The target was a PepSY domain-containing protein from Pseudomonas, and the sequence used may cover only one domain.

Target sequence: MKNTLLILASTLLLGAAAHAQAACDATLVKDLIGKKFDAATEKDAKARAGADIVRSTLPGGMFVTKDGANINRLSIMVDEEGKIKSITCN

The starting binder was a 64-residue minibinder: SPDEEYIDKKELIEIFKVLFKAKGLSDKDIEKKVDEFFEILHKKYGPTISLDDFVASIFRFINQ

Structure prediction before any mutation:
């Protein structure tokens, strides 16, 4: 009886966490700001932020879209020294 | 992605050369204008901007 209630409570908590993890959250990867940008860091940032899509810009570059921001897309801005300048979900 | 286009500094320099042609700006001054424009847009919009906002921002910037 007690183990069954604990399993049910754990399942409900995991379900809520899975739903919350559907949205991109750049605050979970802000420790990467200032670090060297590379493919491994890009993959890590995407996974940790919970993003569906990841992309990067160089300084003096910008994405122009029909609909604007996408909250499930992680955008990494890289400076001219190859370091991560900013990370946002847009 | 088919719903987005990436525009870099080189492309915007060529656009600004045309837009600022009548104002007599040097290539160096045009490059400086492009840097200023991207800094303003990155601060306001981040790395992504809608097409409508991008066009409006260009017209506002070149007419000030």
């Amino acid at each position: 009886m007690k183990n069954t209630l604990l399993i049910l409570a754990s399942t409900l908590l995991l379900g809520a966490a899975a739903h919350a993890q559907a949205a991109c959250d750049a605050t979970l990867v802000k420790d990467l700001i200032g670090k060297k940008f590379d493919a491994a860091t890009e993959k890590d940032a995407k996974a940790r932020a919970g993003a569906d899509i990841v992309r990067s810009t160089l300084p003096g570059g910008m994405f122009v879209t029909k609909d604007g921001a996408n909250i499930n897309r992680l955008s990494i801005m890289v400076d001219e020294e190859g370091k991560i300048k900013s990370i946002t979900c847009n | 992605s088919p719903d987005e286009e990436y525009i870099d500094k080189k492309e915007l320099i060529e656009i600004f050369k045309v837009l600022f042609k009548a104002k007599g700006l040097s290539d160096k001054d045009i490059e400086k204008k492009v840097d200023e424009f991207f800094e303003i847009l990155h601060k306001k919009y981040g790395p992504t901007i809608s097409l409508d906002d991008f066009v409006a921002s260009i017209f506002r910037f070149i007419n000030q």

The site centred on the target strand from Gly61 to Thr65, which offered backbone hydrogen bonds and the hydrophobic side chains of Met62, Phe63 and Val64. Nearby lay Arg55, Thr57, Arg73, Ser75, Met77 and Asn90. Among the residues named here, those numbered 55 or above belong to the target and the rest to the binder.

All structures and binding effects were predicted by computation, and none was measured. Each step was built on and compared with the reference, the best design up to that point.

## Step 1: D3H/G46S

Asp3 made a backbone hydrogen bond with Lys66, while Gly46 grazed Met62, Met77 and Asn90. With D3H/G46S the design ranked lower and was dropped. No reliable pose emerged, so contacts could not explain why.

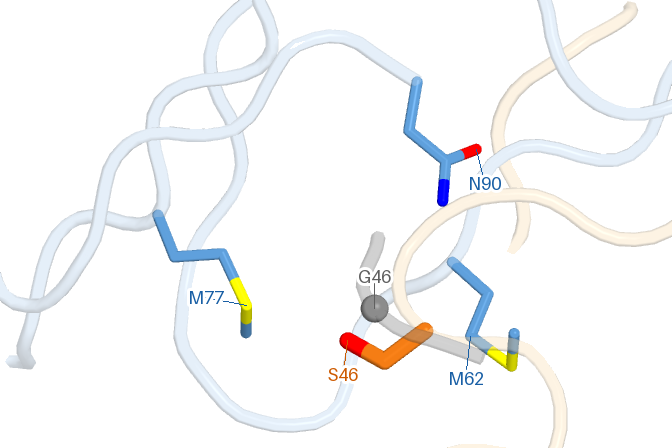
G46S, with the old residue gray, the new one orange and target residues Met62, Met77 and Asn90 blue. Each close-up shows one of several predicted models, with close polar atoms joined by dashes; the discussion ignores those that don't recur across predictions.

## Step 2: E5V/Y6H/H42N

Glu5 paired with the Val64 backbone, Tyr6 lay against Thr57 and Gly61 through Phe63, and His42 touched Gly61, Met62 and Met77. Predicted affinity stayed about level, and the reference stood. His6 hydrogen-bonded to Thr57 and Val5 kept the pairing, but Asn42 made only glancing contact. Gains and losses may have cancelled.

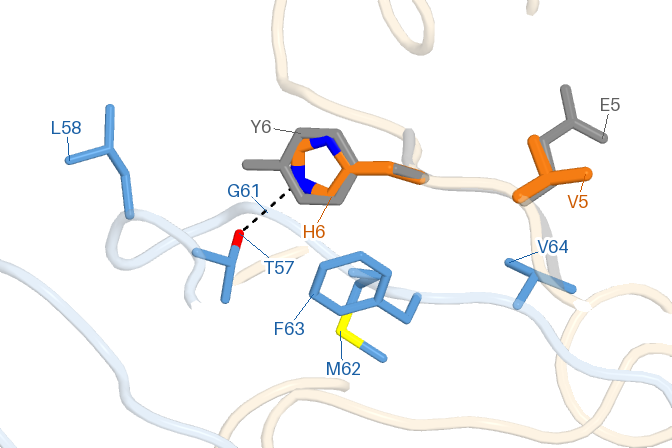
Y6H and E5V beside target residues Thr57, Phe63 and Val64.

## Step 3: E5F/D8Q/K9S

Glu5 and Lys9 made backbone bonds with Val64 and Gly60 respectively, and Asp8 hardly reached the target. The modelled interface improved, making this the new reference. Phe5 added packing against Val64, although Ser9 lost the Gly60 bond and Gln8 remained peripheral. Covering hydrophobic Val64 may have helped, but no change was tested alone.

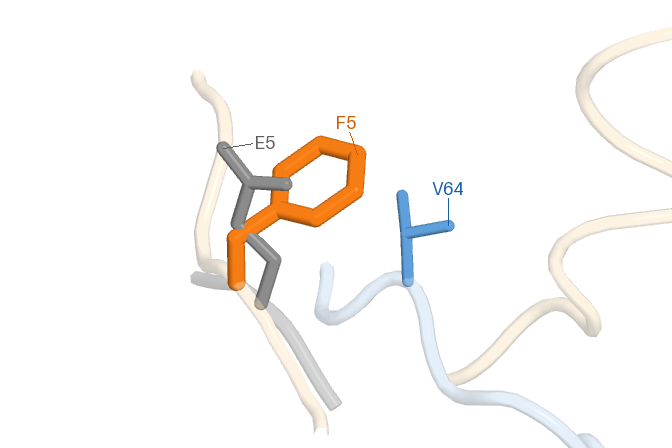
E5F beside target residue Val64.

## Step 4: F5Y/H42Q/I49A

Phe5 rested on Val64, His42 on Met62 and Met77, and Ile49 on Met62 and Val64. The modelled interaction got weaker, and the changes were discarded. Ala49 kept only its backbone bonds, Tyr5 stopped packing against Val64, and Gln42 lost Met62. Thinner hydrophobic coverage of the strand was the likely cost.

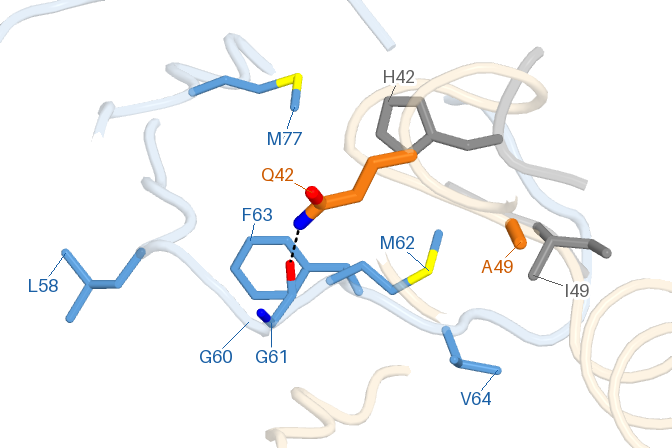
I49A and H42Q near target residues Gly61, Met62, Val64 and Met77.

## Step 5: D3G/Y6T/T48L

Asp3 now only brushed the target, Tyr6 covered Thr57 and the central strand, and Thr48 hydrogen-bonded to Arg55 and Asn90. This variant ranked far lower and was set aside. It had no dependable pose, though leucine cannot supply threonine's hydroxyl bonds, and losing the ring at position 6 may also have hurt.

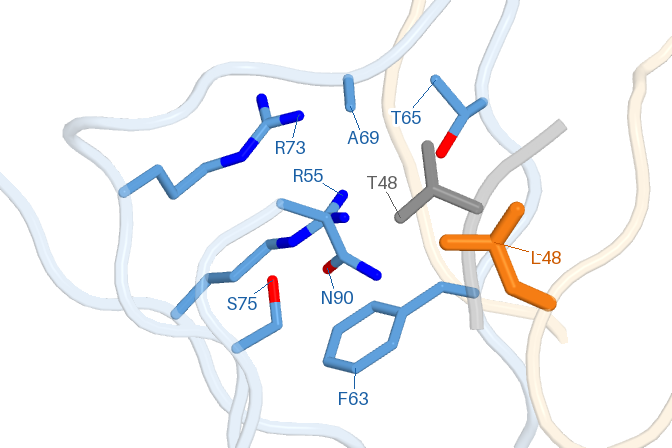
T48L among target residues Arg55, Thr65 and Asn90.

## Step 6: E4D/F5L

Glu4 formed a salt bridge with Arg55 and touched Phe63 and Thr65, while Phe5 covered Val64. The ranking was essentially unchanged, so the reference stayed. Asp4 bridged to both Arg55 and Arg73 but sat near the like-charged Asp67, perhaps offsetting the gain. Leu5 kept only the backbone bond.

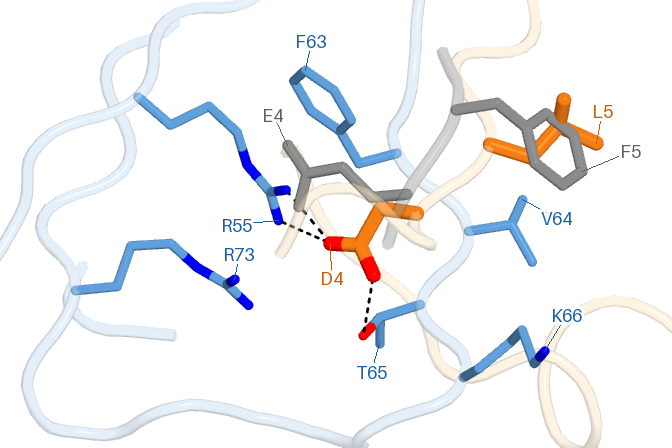
E4D and F5L near target residues Arg55, Val64 and Arg73.

## Step 7: Q8Y/S50L/L51S

Gln8 and Ser50 skimmed the target, whereas Leu51 packed against Val64 and bonded to the Thr65 backbone. Predicted affinity was much lower, and nothing was kept. Without a trustworthy pose, the loss of leucine beside Val64 was only a possible cause.

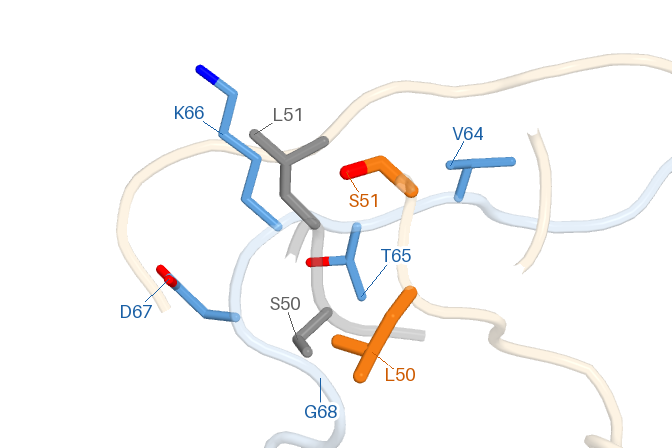
S50L and L51S along target residues Val64 to Gly68.

## Step 8: Y6W/F38L/I49F

Tyr6, Phe38 and Ile49 all touched Met62, with Phe38 also covering Gly60 and Gly61, and Ile49 reaching Val64. The design fell far below the reference and was dropped. Larger rings at 6 and 49 might have crowded the strand, but the pose was too uncertain to tell.

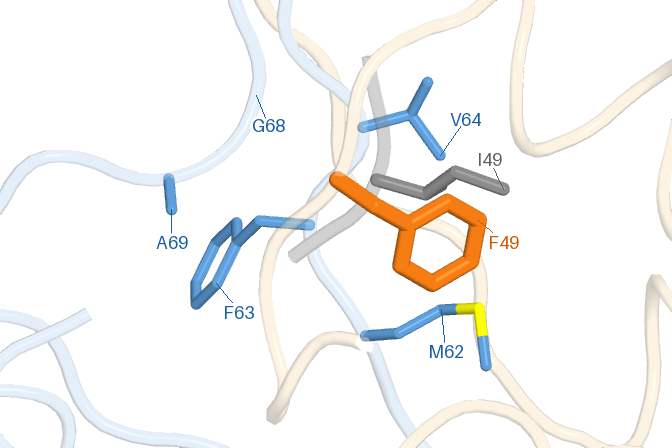
I49F near target residues Met62, Phe63 and Val64.

## Step 9: Y6H/S9R/P47L

Tyr6 lay over Thr57 and the strand, Ser9 grazed Gly60, and Pro47 touched Ser75 and Asn90 while bonding to the Phe63 backbone. The modelled interaction got much stronger, and all three changes entered the reference.

Leu47 kept that bond and packed against Thr57, Ser75, Ile76 and Met77. Arg9 regained the Gly60 backbone bond and added packing there, and His6 hydrogen-bonded to Thr57. Leucine's longer hydrophobic reach plausibly filled a patch that proline only partly covered, though the credit could not be divided.

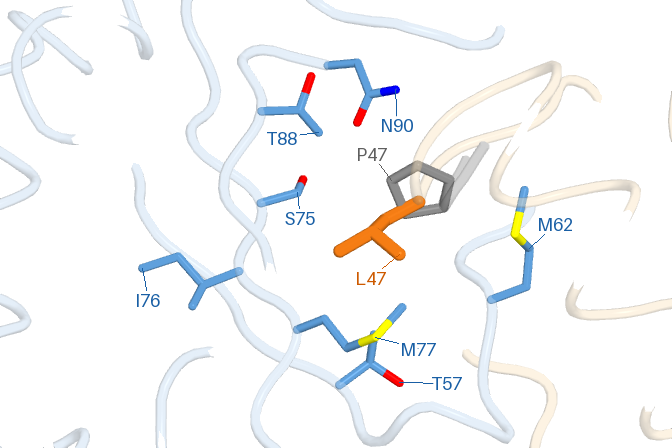
P47L against target residues Thr57, Ser75, Ile76 and Met77.

## Step 10: F5V/I49V

Phe5 packed against Val64, and Ile49 against both Met62 and Val64. With two valines, predicted affinity was higher, and this became the reference. Val49 kept isoleucine's contacts, while Val5 retained only backbone pairing. The contacts did not explain the gain, although valine's preference for strands may have helped at position 5.

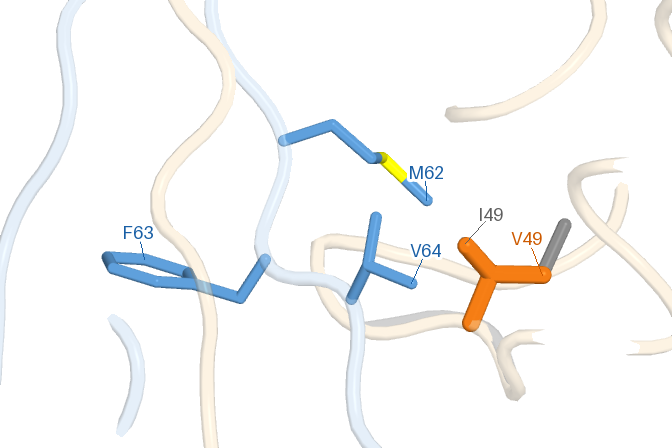
I49V beside target residues Met62, Phe63 and Val64.

## Step 11: V5E/H6P/R9K

Val5 paired with Val64, His6 engaged Thr57 and Phe63, and Arg9 held Gly60. The modelled interface deteriorated sharply, leaving the reference in place. Glu5 lost the pairing, Pro6 the Thr57 hydrogen bond, and Lys9 the Gly60 packing. Because glutamate had paired normally in the starting design, proline, which lacks a backbone NH, probably distorted the binder strand.

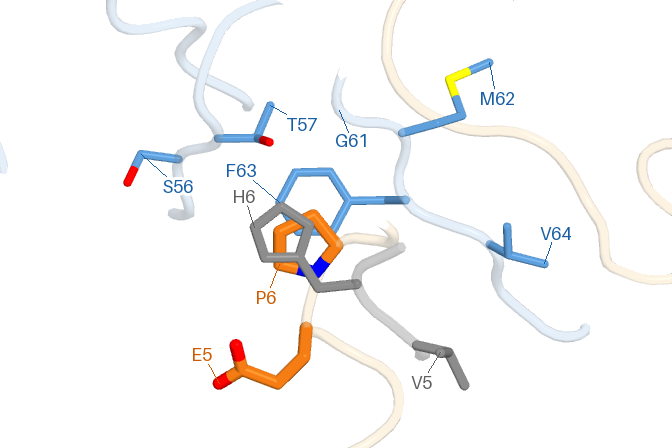
H6P and V5E near target residues Thr57, Phe63 and Val64.

## Step 12: H6Y/F38L/L47A

His6 bonded to Thr57, Phe38 spanned Gly60 to Met62, and Leu47 filled the patch around Ser75. The variant ranked far lower and was discarded. Ala47 lost all side-chain packing and Leu38 reached only Gly60, while Tyr6 resumed its earlier contacts. Shrinking two hydrophobic side chains seemed the likeliest cause.

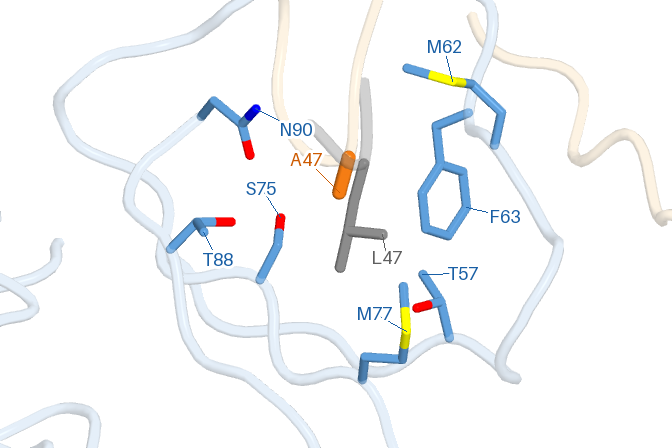
L47A facing target residues Thr57, Ser75 and Met77.

## Step 13: F38D/L47V

Phe38 covered Gly60 to Met62, and Leu47 touched Thr57 and Ser75 through Met77. Replacing both left predicted affinity far lower, so neither change was kept. Asp38 touched only Gly60, Val47 left the patch for Phe63 and Asn90, and Arg9 lost Gly60. A short carboxylate was presumably a poor substitute for the ring, and valine appeared to lack the reach.

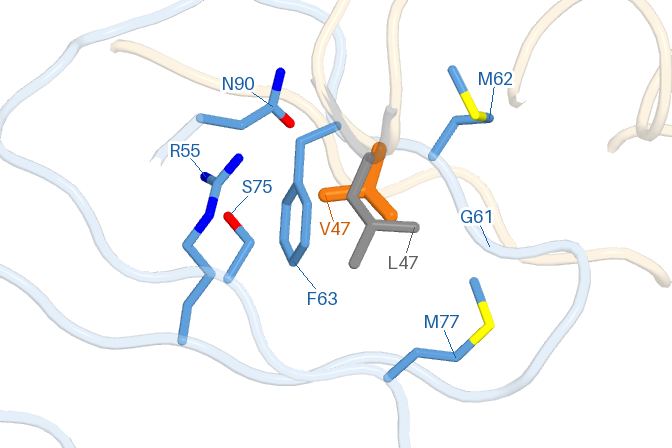
L47V near target residues Phe63, Ser75, Met77 and Asn90.

## Step 14: H6F/Q8D/E39R

His6 hydrogen-bonded to Thr57, Gln8 brushed Gly60 and Gly61, and Glu39 had no consistent contact. A much weaker modelled interaction followed, and the reference held. Phe6 packed broadly but could not make the hydrogen bond, and His42 traded Pro59 and Met77 for Met62. Those losses may have mattered, as may the altered charges at 8 and 39, which gained no contacts.

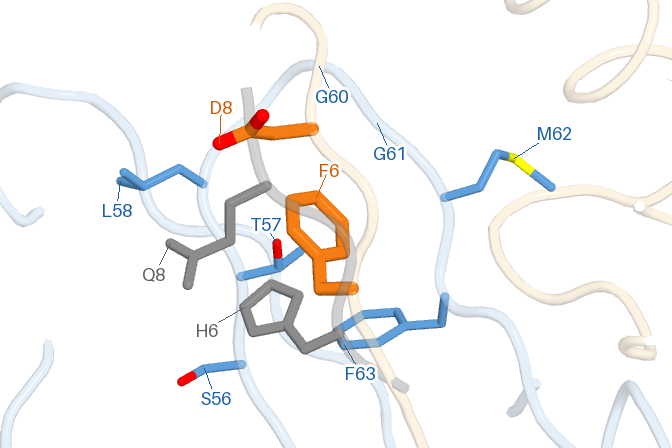
H6F and Q8D near target residues Thr57, Gly60, Gly61 and Phe63.

## Step 15: E4K/F38A/L47I

Glu4 formed the Arg55 salt bridge, Phe38 lay across Gly60 to Met62, and Leu47 reached as far as Ile76. The modelled interface deteriorated greatly, and the variant was dropped. Lys4 lost the bridge, Ala38 kept only Gly60, and Ile47 gained Phe63 packing but missed Ile76. A positive charge near the target's arginines probably compounded the lost packing.

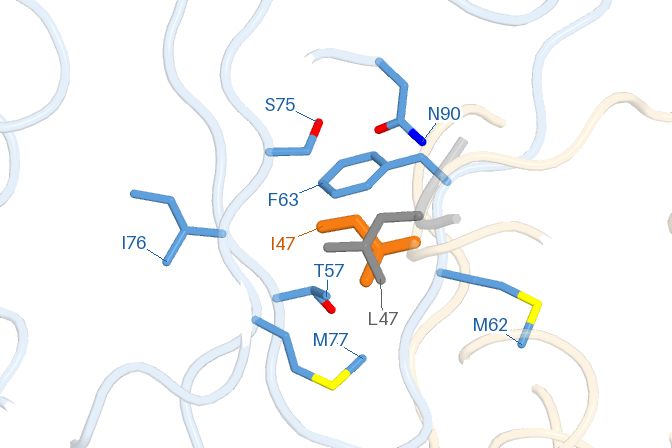
L47I among target residues Thr57, Phe63, Ile76 and Met77.

## Step 16: V5E/H6Y/L47I

Val5 paired with Val64, His6 bonded to Thr57, and Leu47 sat on the Ser75 patch. This combination ranked far below the reference and was not kept. Glu5 still paired and Tyr6 also bonded to Thr57, but Ile47 again missed Ile76, and Arg9, Thr48 and Ser50 each lost some packing. Leucine's shape may fit better, though such modest differences did not fully explain the drop.

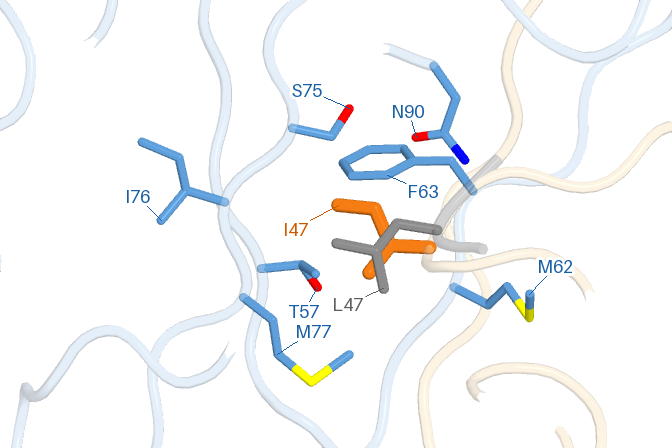
L47I beside target residues Phe63, Ser75, Ile76 and Met77.

## Step 17: T48K/V49I

Thr48 hydrogen-bonded to Arg55 and Asn90 while nestling against Thr65, Gly68 and Ala69, and Val49 touched Met62 and Val64. The modelled interaction became far weaker, so the reference remained. Lys48 bonded to Asn70 but lost both original hydrogen bonds, whereas Ile49 matched valine's contacts. A long cation near Arg55 was the likelier culprit, though V49I also undid part of step 10.

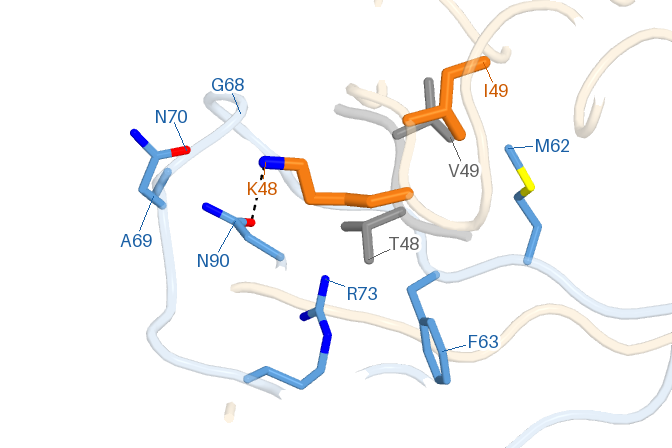
T48K and V49I near target residues Met62, Gly68, Asn70 and Asn90.

## The resulting design

The best design came from step 10. It carried E5V/Y6H/D8Q/K9R/P47L/I49V and ranked far higher than the start, with a confidently predicted interface.

Final sequence: SPDEVHIQRKELIEIFKVLFKAKGLSDKDIEKKVDEFFEILHKKYGLTVSLDDFVASIFRFINQ

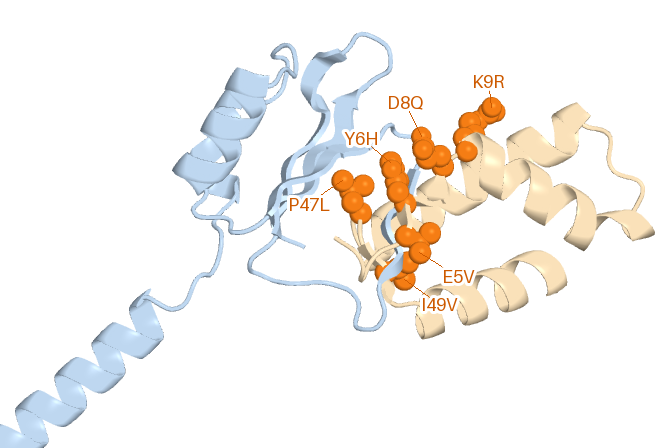
The whole final complex, with the target pale blue, the binder pale orange and side chains that differ from the start as orange spheres.

## What this target wants

The predictions favored backbone pairing with the target's central strand through binder positions 5, 7, 47, 49 and 51. Side-chain preferences were less certain, because changes always came in groups.

For packing, they favored leucine at 47 against Thr57 and Ser75 through Met77, phenylalanine at 38 over Gly60 to Met62, and valine at 49, with Leu41, Leu51 and Phe54 completing the cover of Met62 and Val64. The favored polar contacts were an acid at 4 and threonine at 48 for Arg55, histidine at 6 for Thr57, and arginine at 9 beside Gly60.

Designs ranked lower when they included proline at 6, lysine at 4 or 48, smaller residues at 38, alanine or phenylalanine at 49, or alanine, valine or even isoleucine in place of Leu47.